The binder covered a patch of helices, strands and loops on a RES domain-containing protein from Halothiobacillus. One target helix offered small glycine and alanine residues beside an isoleucine, another offered valine and histidine, and a loop carried a glutamate and a proline.

Target sequence: MKVYRIIKTKYVNDAWLGKGAAIAGGRWNSKDVAMVYASDSLALAQLEVLVHLQDSPHLTDFSYFVVDIPESDLRRLEPQDLPNDWDSEPSGMETRHIGDEWVQSESSIGLIVPSATSPESYNVLLNPGMDRFKELVLDTQPTSFAFDKRLNR

Starting binder: RELTEEEIEEIAKEKLERVEEKEKEYEEIRKKRPPDDDELRKKFRKYREAYREVYKFILLNFGADV

Folding the sequences together gives this model.
Amino acid sequence: MKVYRIIKTKYVNDAWLGKGAAIAGGRWNSKDVAMVYASDSLALAQLEVLVHLQDSPHLTDFSYFVVDIPESDLRRLEPQDLPNDWDSEPSGMETRHIGDEWVQSESSIGLIVPSATSPESYNVLLNPGMDRFKELVLDTQPTSFAFDKRLNR
Amino acid sequence: RELTEEEIEEIAKEKLERVEEKEKEYEEIRKKRPPDDDELRKKFRKYREAYREVYKFILLNFGADV
Repeated sequence: MKVYRIIKTKYVNDAWLGKGAAIAGGRWNSKDVAMVYASDSLALAQLEVLVHLQDSPHLTDFSYFVVDIPESDLRRLEPQDLPNDWDSEPSGMETRHIGDEWVQSESSIGLIVPSATSPESYNVLLNPGMDRFKELVLDTQPTSFAFDKRLNR
Repeated sequence: RELTEEEIEEIAKEKLERVEEKEKEYEEIRKKRPPDDDELRKKFRKYREAYREVYKFILLNFGADV
């Protein structure tokens, strides 16, 4: 499965550390839990960036990575395990606990979760603490890109 | 001038403390009886704004980890 990760170009050497997620927490991780977020398409990855930069002139100096993750290294979050408020903004504690437990378990390199931003689209959580993950991303190279000019304000 | 990693982390910590403060204020209004729907919406908006501020800052300074 190909997964896509957008990052500011100046941070490409730290793309796989999950440091931002560890500092602030996220929808699927508590503070102090490192996690890398990726998307199932470059279009979704762009949308996830755009929702955080609303009305911002900061749509410059981005790069993206593409990583092919074997299906045997992936798990899906089953719909029956999805909390009722999983897509809330701000995010709740139940989705954070699911992600924290998955990281702790080391049961897979990636966990496929629904996107709160785009229905029927999926993000992929990646566990940066696993040696197998570090091997999969070791030789990845970023590609510079620009958001469509019509998104600039 | 670019911020150091330590400066970025300290600013992120301060922004997170503000999120916790606004969440607490929102939760206090949510518990009040009789319900005050206008004040509830106002406090939720401030909580959501603080939440958005921290994740915008993280995206711009650590990359897109949200």

The binder was a 66-residue minibinder with two helices. Its second helix made most of the contacts and ended in a short tail. Nothing was measured in a lab: the structures were computed, and every effect was judged from the predicted interface. Each candidate was made by mutating the current lead, the best design up to that point.

## Candidate 1: V66P

The binder's last residue, V66, rested against target H52. For the V66P variant, the predicted strength of binding grew. The proline settled on a different patch, target A21, G26 and Y37, where its rigid ring may have helped anchor the tail. V66P was carried forward.

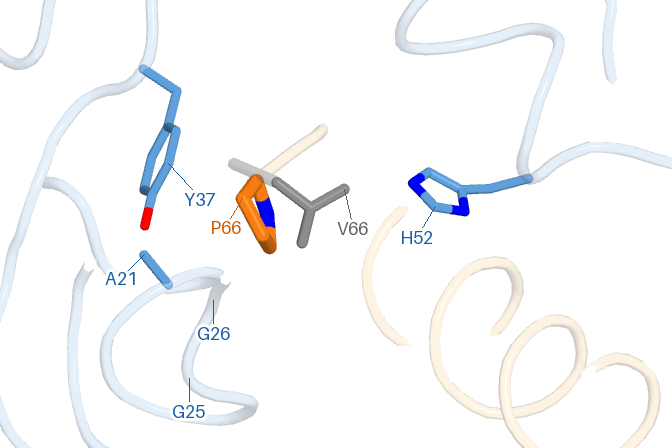
V66P near target A21, G26, Y37 and H52, with the old side chain gray, the new one orange and target residues blue. In every panel, a dashed line is a polar contact in that particular model; a bond that most other predictions lack is treated as absent in the text.

## Candidate 2: E20A, R52I, N61A, D65E

Binder E20 formed a salt bridge with target K31, R52 lay against target H52, and N61's backbone hydrogen-bonded to target Y11. D65 only grazed the target. Predicted binding after these mutations was far weaker. A20 and I52 had no lasting partners, and A61 hardly reached Y11. E65 hydrogen-bonded to target H52 but crowded target E48, so charge repulsion may have added to the cost of the lost contacts.

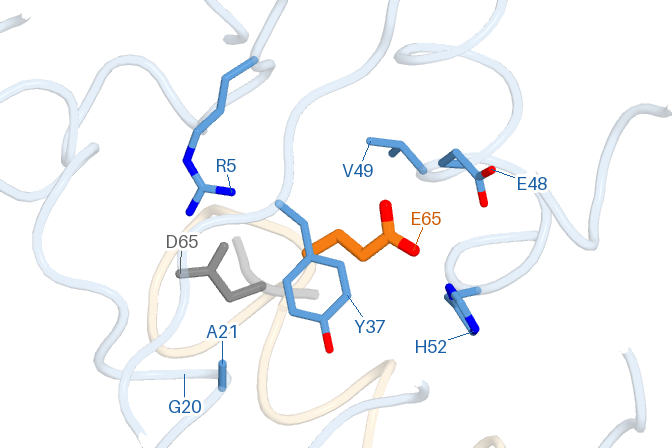
D65E with target G20, A21, E48 and H52.

## Candidate 3: A64V

In the binder's tail, A64 sat against target I7. With A64V applied, binding was expected to drop sharply. The valine moved onto target I6 and V49 and made a backbone hydrogen bond to target R5, while binder R52 left target H52. The new contacts looked reasonable and did not explain so large a loss.

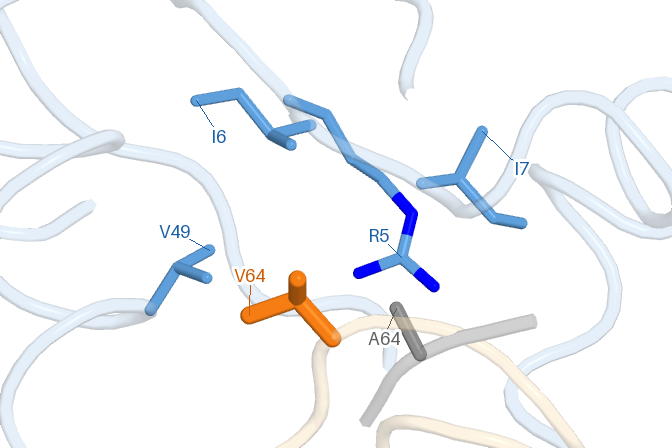
A64V with target R5, I6, I7 and V49.

## Candidate 4: K13R, L16V, E23Q, F62Y

On the binder's first helix, K13 had no lasting partner, L16 touched target A24, and E23 touched target P90. On the second, F62 covered target K19, G20 and I23. Versus the current lead, this candidate was predicted to bind better.

R13 gained a salt bridge to target D32, and Q23 added a hydrogen bond to the backbone of target S91. V16 stayed on A24, and Y62 on K19 and I23. The added polar contacts were a plausible source of the gain, though no mutation was tested alone. All four were carried forward.

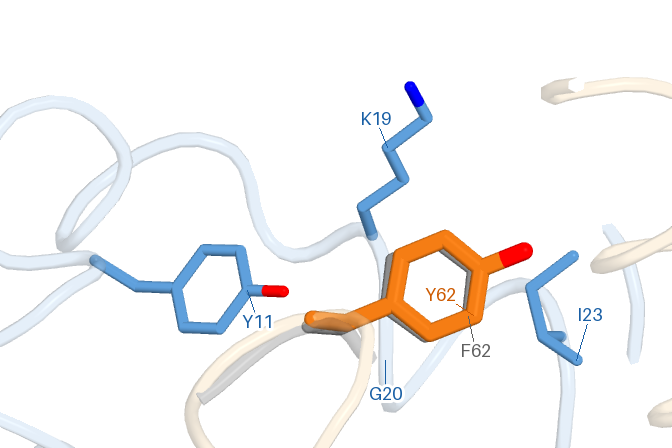
F62Y with target K19, G20 and I23.

## Candidate 5: R52K, I58L, L60Y, N61T

These mutations fell on the binder's second helix. R52 touched target H52, I58 covered target G20, I23 and A24, and L60 touched target H58. The backbones of L60 and N61 bonded to target Y11. The change hurt predicted binding badly.

K52 and T61 kept their predecessors' contacts and Y60 reached target K8, but L58 lost A24. The tail also loosened, with binder G63 losing a backbone hydrogen bond to target K8, which may have mattered more than any one side chain.

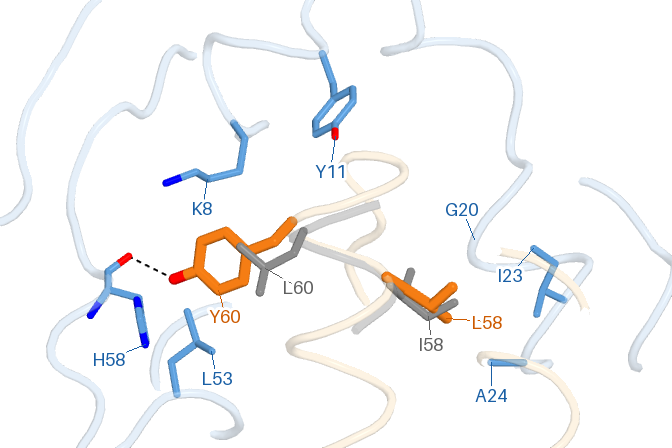
L60Y and I58L with target K8, Y11, I23, A24 and H58.

## Candidate 6: E9D, L59I, Y62L, P66F

Binder E9 touched target I23, L59 lay among target K8, L53 and F62, and Y62 covered target K19 and I23. P66 sat on target A21, G26 and Y37. For this variant, the modelled strength of binding shrank. I59 kept the same neighbors, but the shorter D9 and L62 both drew back from I23, and F66 left Y37 for target G20, A21 and A24. Poorer cover of those two hydrophobic side chains was a possible cause.

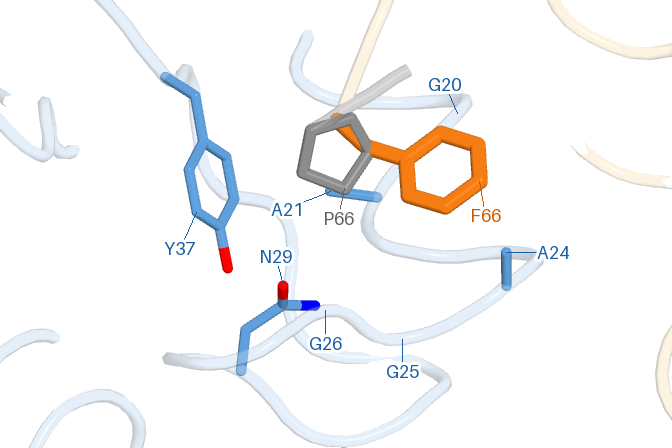
P66F with target G20, A21, A24 and Y37.

## Candidate 7: E53A, Y55H, L59A, A64P

Binder E53 had no lasting contact, and Y55 touched target H52 and L53. L59 met target K8, L53 and F62, while A64 met target I7. Predicted binding after these mutations was about the same, and the lead was kept.

The binder shifted on the target. A53 stayed free, H55 made only glancing contacts, and A59 met target H52. P64 reached target V49 and bonded through its backbone to target R5. A new salt bridge from binder E9 to target K19 may have helped offset the smaller side chains.

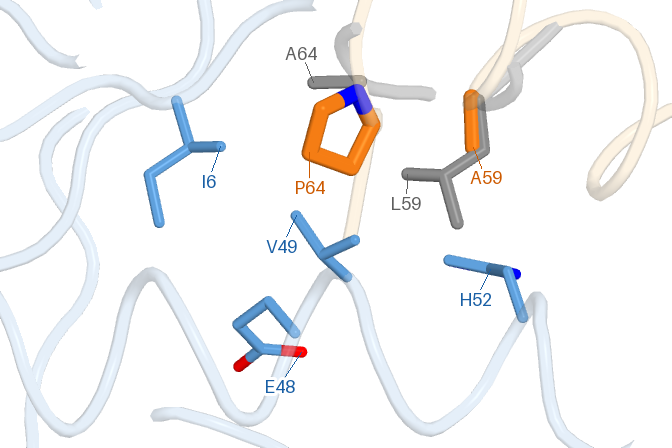
A64P and L59A with target V49 and H52, the old binder overlaid on the new pose.

## Candidate 8: V16F, R48L, Y55R, Y62R

Binder R48 hydrogen-bonded to target V51 and H52 and formed a salt bridge with target E89. V16 touched target A24, Y55 target H52 and L53, and Y62 target K19 and I23. With these mutations applied, binding was expected to go down.

In a shifted pose, F16 added target K31 and R55 bonded to the backbone of target A24 and G25. However, L48 could only offer nonpolar contact to target E89 and P90, and R62 put a positive charge beside K19, a likely source of repulsion.

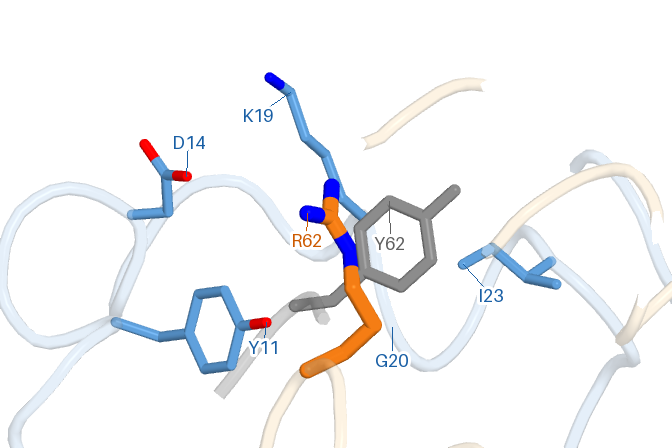
Y62R with target K19, G20 and I23.

## Candidate 9: R52T, K56N, Y62W, D65L

Binder R52 leaned on target H52, and K56 touched target H58 and formed a salt bridge with target D55. Y62 covered target K19 and I23, while D65 skimmed target G20, A21 and A24. Versus the current lead, this candidate was predicted to bind worse. W62 kept the tyrosine's partners, but T52, N56 and L65 hardly reached the target. Shortening two long, basic side chains may have cost useful contact.

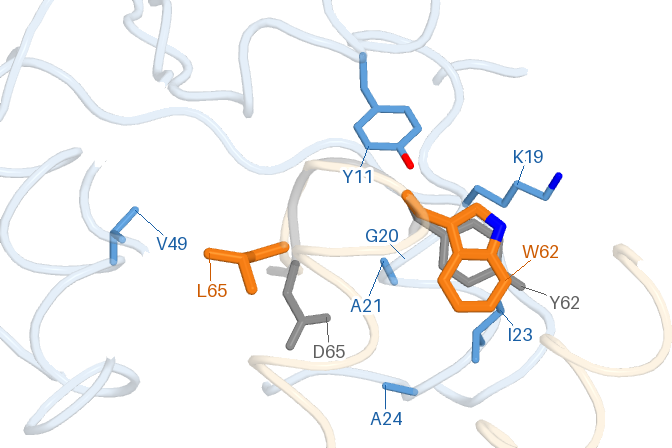
Y62W and D65L with target K19, G20, A21 and I23.

## Candidate 10: R48F, Y55S, I58L, P66R

Binder R48 made polar contacts with target V51, H52 and E89, and Y55 touched target H52 and L53. I58 covered target G20, I23 and A24, and P66 target A21, G26 and Y37. The change was roughly neutral for predicted binding, and was not kept.

F48 and S55 both rested on H52, and L58 retained only G20. R66 preserved the contacts with A21 and Y37 and added hydrogen bonds to target R5 and G25, perhaps compensating for losses along the helix.

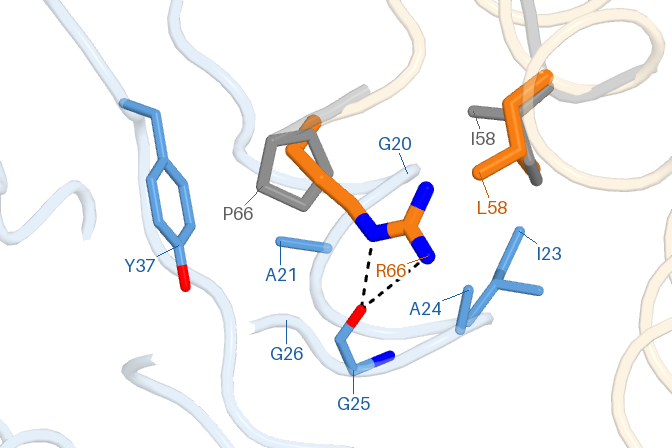
P66R and I58L with target G20, A21, G25 and Y37.

## Candidate 11: R48K, R52M, V54G, L59Q

Binder R48 bonded to target V51, H52 and E89, R52 touched target H52, and V54 brushed target A24. L59 lay among target K8, L53 and F62. For this variant, the computed strength of binding fell steeply.

K48 lost the arginine's bonds, M52 touched target H52 and Q54, and G54 touched nothing. Q59 placed a polar amide against hydrophobic target V49 and L53. That mismatch could have contributed, as could a helix-weakening glycine.

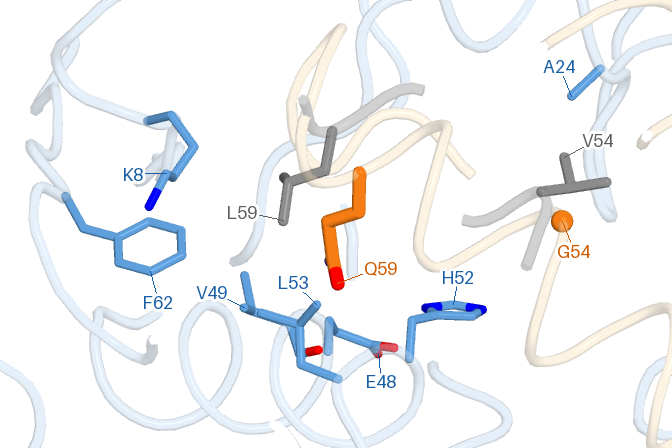
L59Q and V54G with target A24, V49, L53 and F62.

## Candidate 12: A64P

This candidate changed only binder A64, which sat against target I7. Predicted binding after A64P was far weaker. Proline kept I7 and made a backbone hydrogen bond to target R5, but neighboring binder G63 lost its backbone bond to target K8. The ring may have strained the tail in this pose. Candidate 7 had tolerated the same proline with other mutations and a shifted pose.

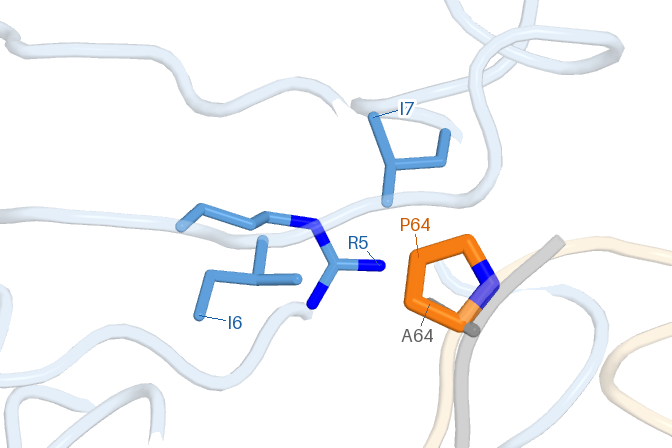
A64P with target R5, I6 and I7.

## Candidate 13: F44Y, R52A, L59F, Y62M

Binder F44 touched target E89, and R52 target H52. L59 met target K8, L53 and F62, and Y62 covered target K19 and I23. With these mutations applied, binding was expected to go far down.

Y44 and M62 kept the old contacts, A52 nearly lost H52, and F59 traded K8 for target V49. Binder R48 also lost its hydrogen bonds to target V51 and H52, so a looser hold around the histidine was one possible cause.

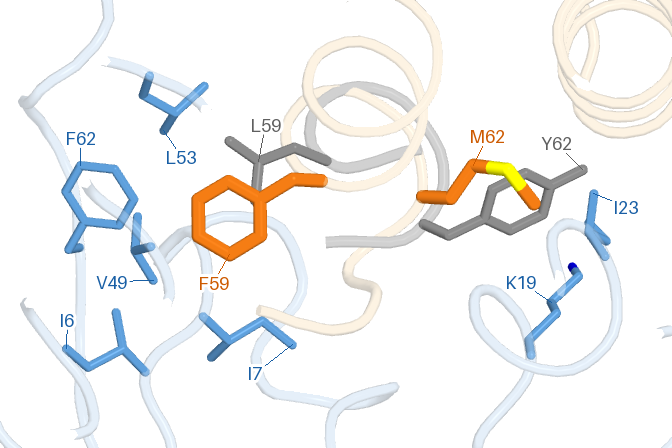
L59F and Y62M with target K19, I23, V49, L53 and F62.

## Candidate 14: V54L

V54, on the binder's second helix, just brushed target A24. Versus the current lead, V54L was predicted to bind about equally well. The longer leucine reached A24 properly, but binder V16 moved off A24 and onto target K31. One contact seemed simply to replace another, and the lead stayed unchanged.

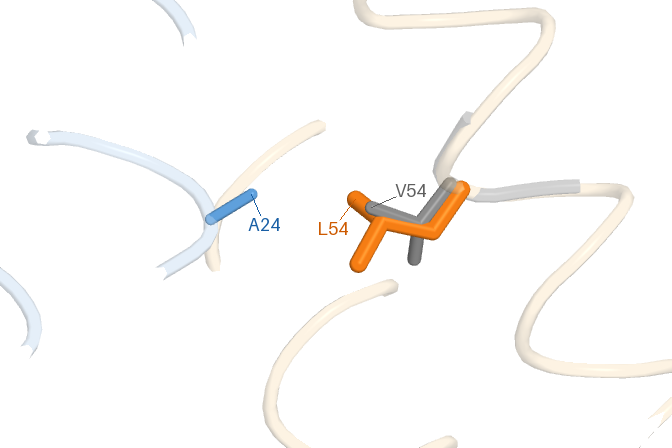
V54L with target A24.

## Candidate 15: E49S, V54L, A64P, D65L

Binder E49 had no lasting partner, V54 brushed target A24, A64 touched target I7, and D65 skimmed target G20, A21 and A24. The change helped predicted binding, and all four mutations were carried forward.

The binder shifted. S49 remained free, L54 met A24, P64 moved to target V49, and L65 settled on target A21 and Y37. Binder E2 and E9 gained salt bridges to target K10 and K19. Alone, V54L had been neutral and A64P very costly, and D65L had appeared in a losing group. The gain therefore probably depended on the combination, with the new pose giving a nonpolar tail suitable neighbors.

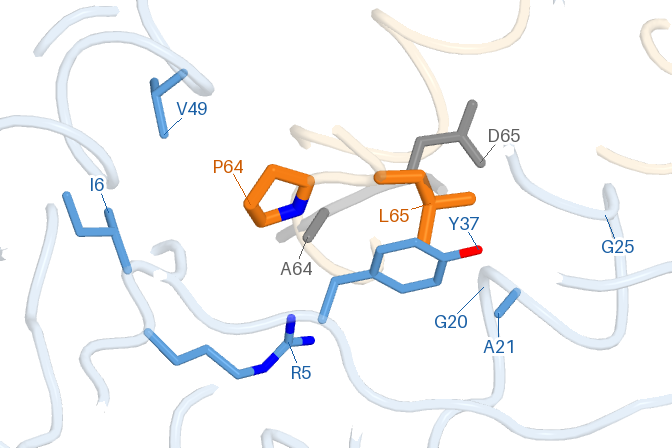
D65L and A64P with target A21, Y37 and V49, the old binder overlaid on the new pose.

## Candidate 16: E2V, E9F, L59K, G63L

Binder E2 and E9 formed salt bridges with target K10 and K19, and E9 also touched target I23. L59 sat against target V49, H52 and L53, while G63 grazed target R5 and I7. For this variant, the predicted strength of binding shrank greatly.

The pose moved and both salt bridges vanished, though F9 kept I23. L63 found little to touch, and K59 left the hydrophobic patch to bond with the backbone of target I6. Removing charge pairs while adding a charge at a nonpolar site probably compounded the damage.

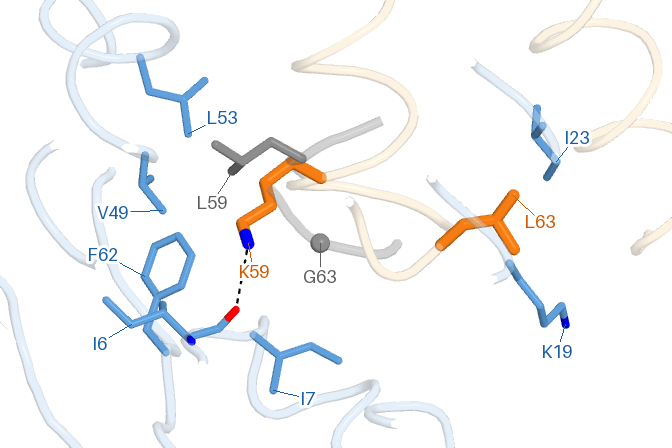
L59K and G63L with target I6, I7, V49 and L53.

## Candidate 17: R13W, Y47W, K56N, P64Q

Binder R13 touched target I23, Y47 target P90, K56 target L53, and P64 target V49. Modelled binding after these mutations was far weaker.

The binder shifted, leaving W13 without a lasting partner and breaking the salt bridge between binder E2 and target K10. W47 added target E89, N56 bonded to the backbone of target H52, and Q64 left V49 for target I7 and D14. Losing the proline may have unsettled the lead's pose, though it was not tested separately.

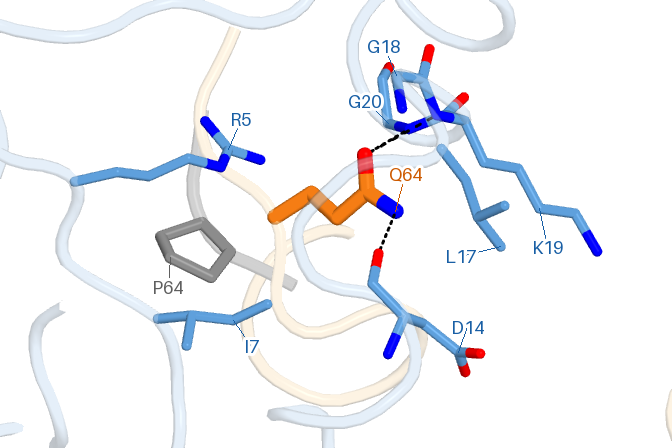
P64Q with target I7 and D14, the old binder overlaid on the new pose.

## Candidate 18: L59F

Binder L59 nestled against target V49, H52 and L53. With L59F applied, binding was expected to go down. The ring kept V49 but exchanged H52 and L53 for target I6 and F62, and farther away binder F44 and R48 left target P90. Leucine's shape apparently suited the site better than a bulky aromatic ring.

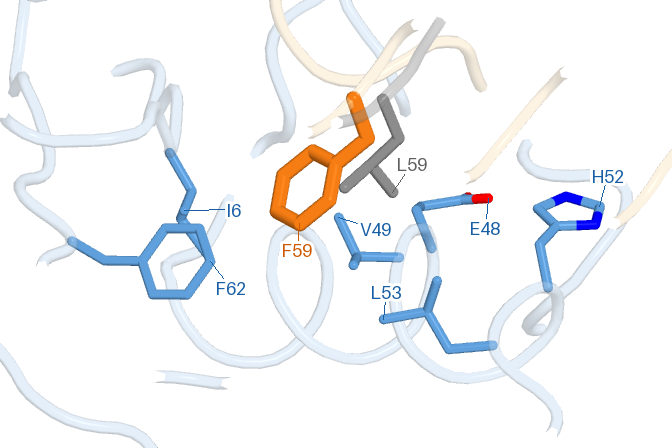
L59F with target I6, V49, H52, L53 and F62.

## What the predictions favored

The best design was candidate 15, which carried K13R, L16V, E23Q, E49S, V54L, F62Y, A64P, D65L and V66P. It was predicted to bind far better than the starting binder, with a confidently modelled interface.

Final binder: RELTEEEIEEIAREKVERVEEKQKEYEEIRKKRPPDDDELRKKFRKYRSAYRELYKFILLNYGPLP

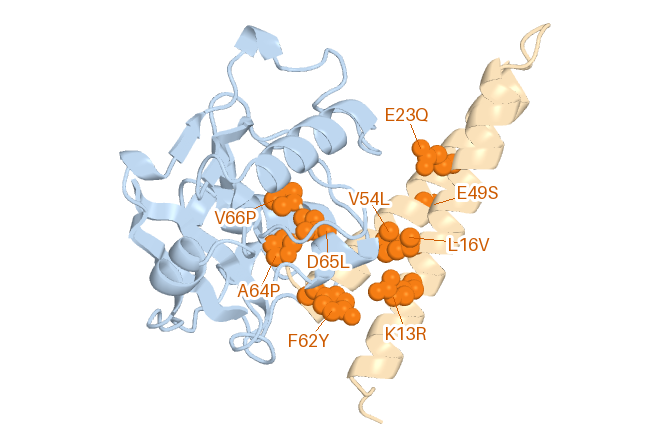
The final complex, with the target pale blue, the binder pale orange and side chains that differ from the start as orange spheres.

The predictions favored nonpolar cover for the target helix bearing G20, I23 and A24, supplied by binder V16, L54, Y55, I58 and Y62. Leucine at binder position 59 suited target V49, H52 and L53. Alanine was tolerated there in one shifted design, but phenylalanine and polar replacements appeared only in losing candidates. Aromatic binder residues 44, 47 and 51 covered target P90.

Around this core, the models favored complementary charges: binder glutamates at 2, 9 and 20 facing target K10, K19 and K31, and R52 facing target E89. Every candidate that replaced R52 did worse, although other mutations always came with it. Like charges looked best avoided at binder position 62, beside target K19, and at 65, near target E48.

The tail depended most on context. Proline at binder position 66, against target Y37, was the only mutation predicted to help on its own. Proline at 64 and leucine at 65 were favored as part of a group in a shifted pose, whereas replacing A64 alone with valine or proline was strongly disfavored.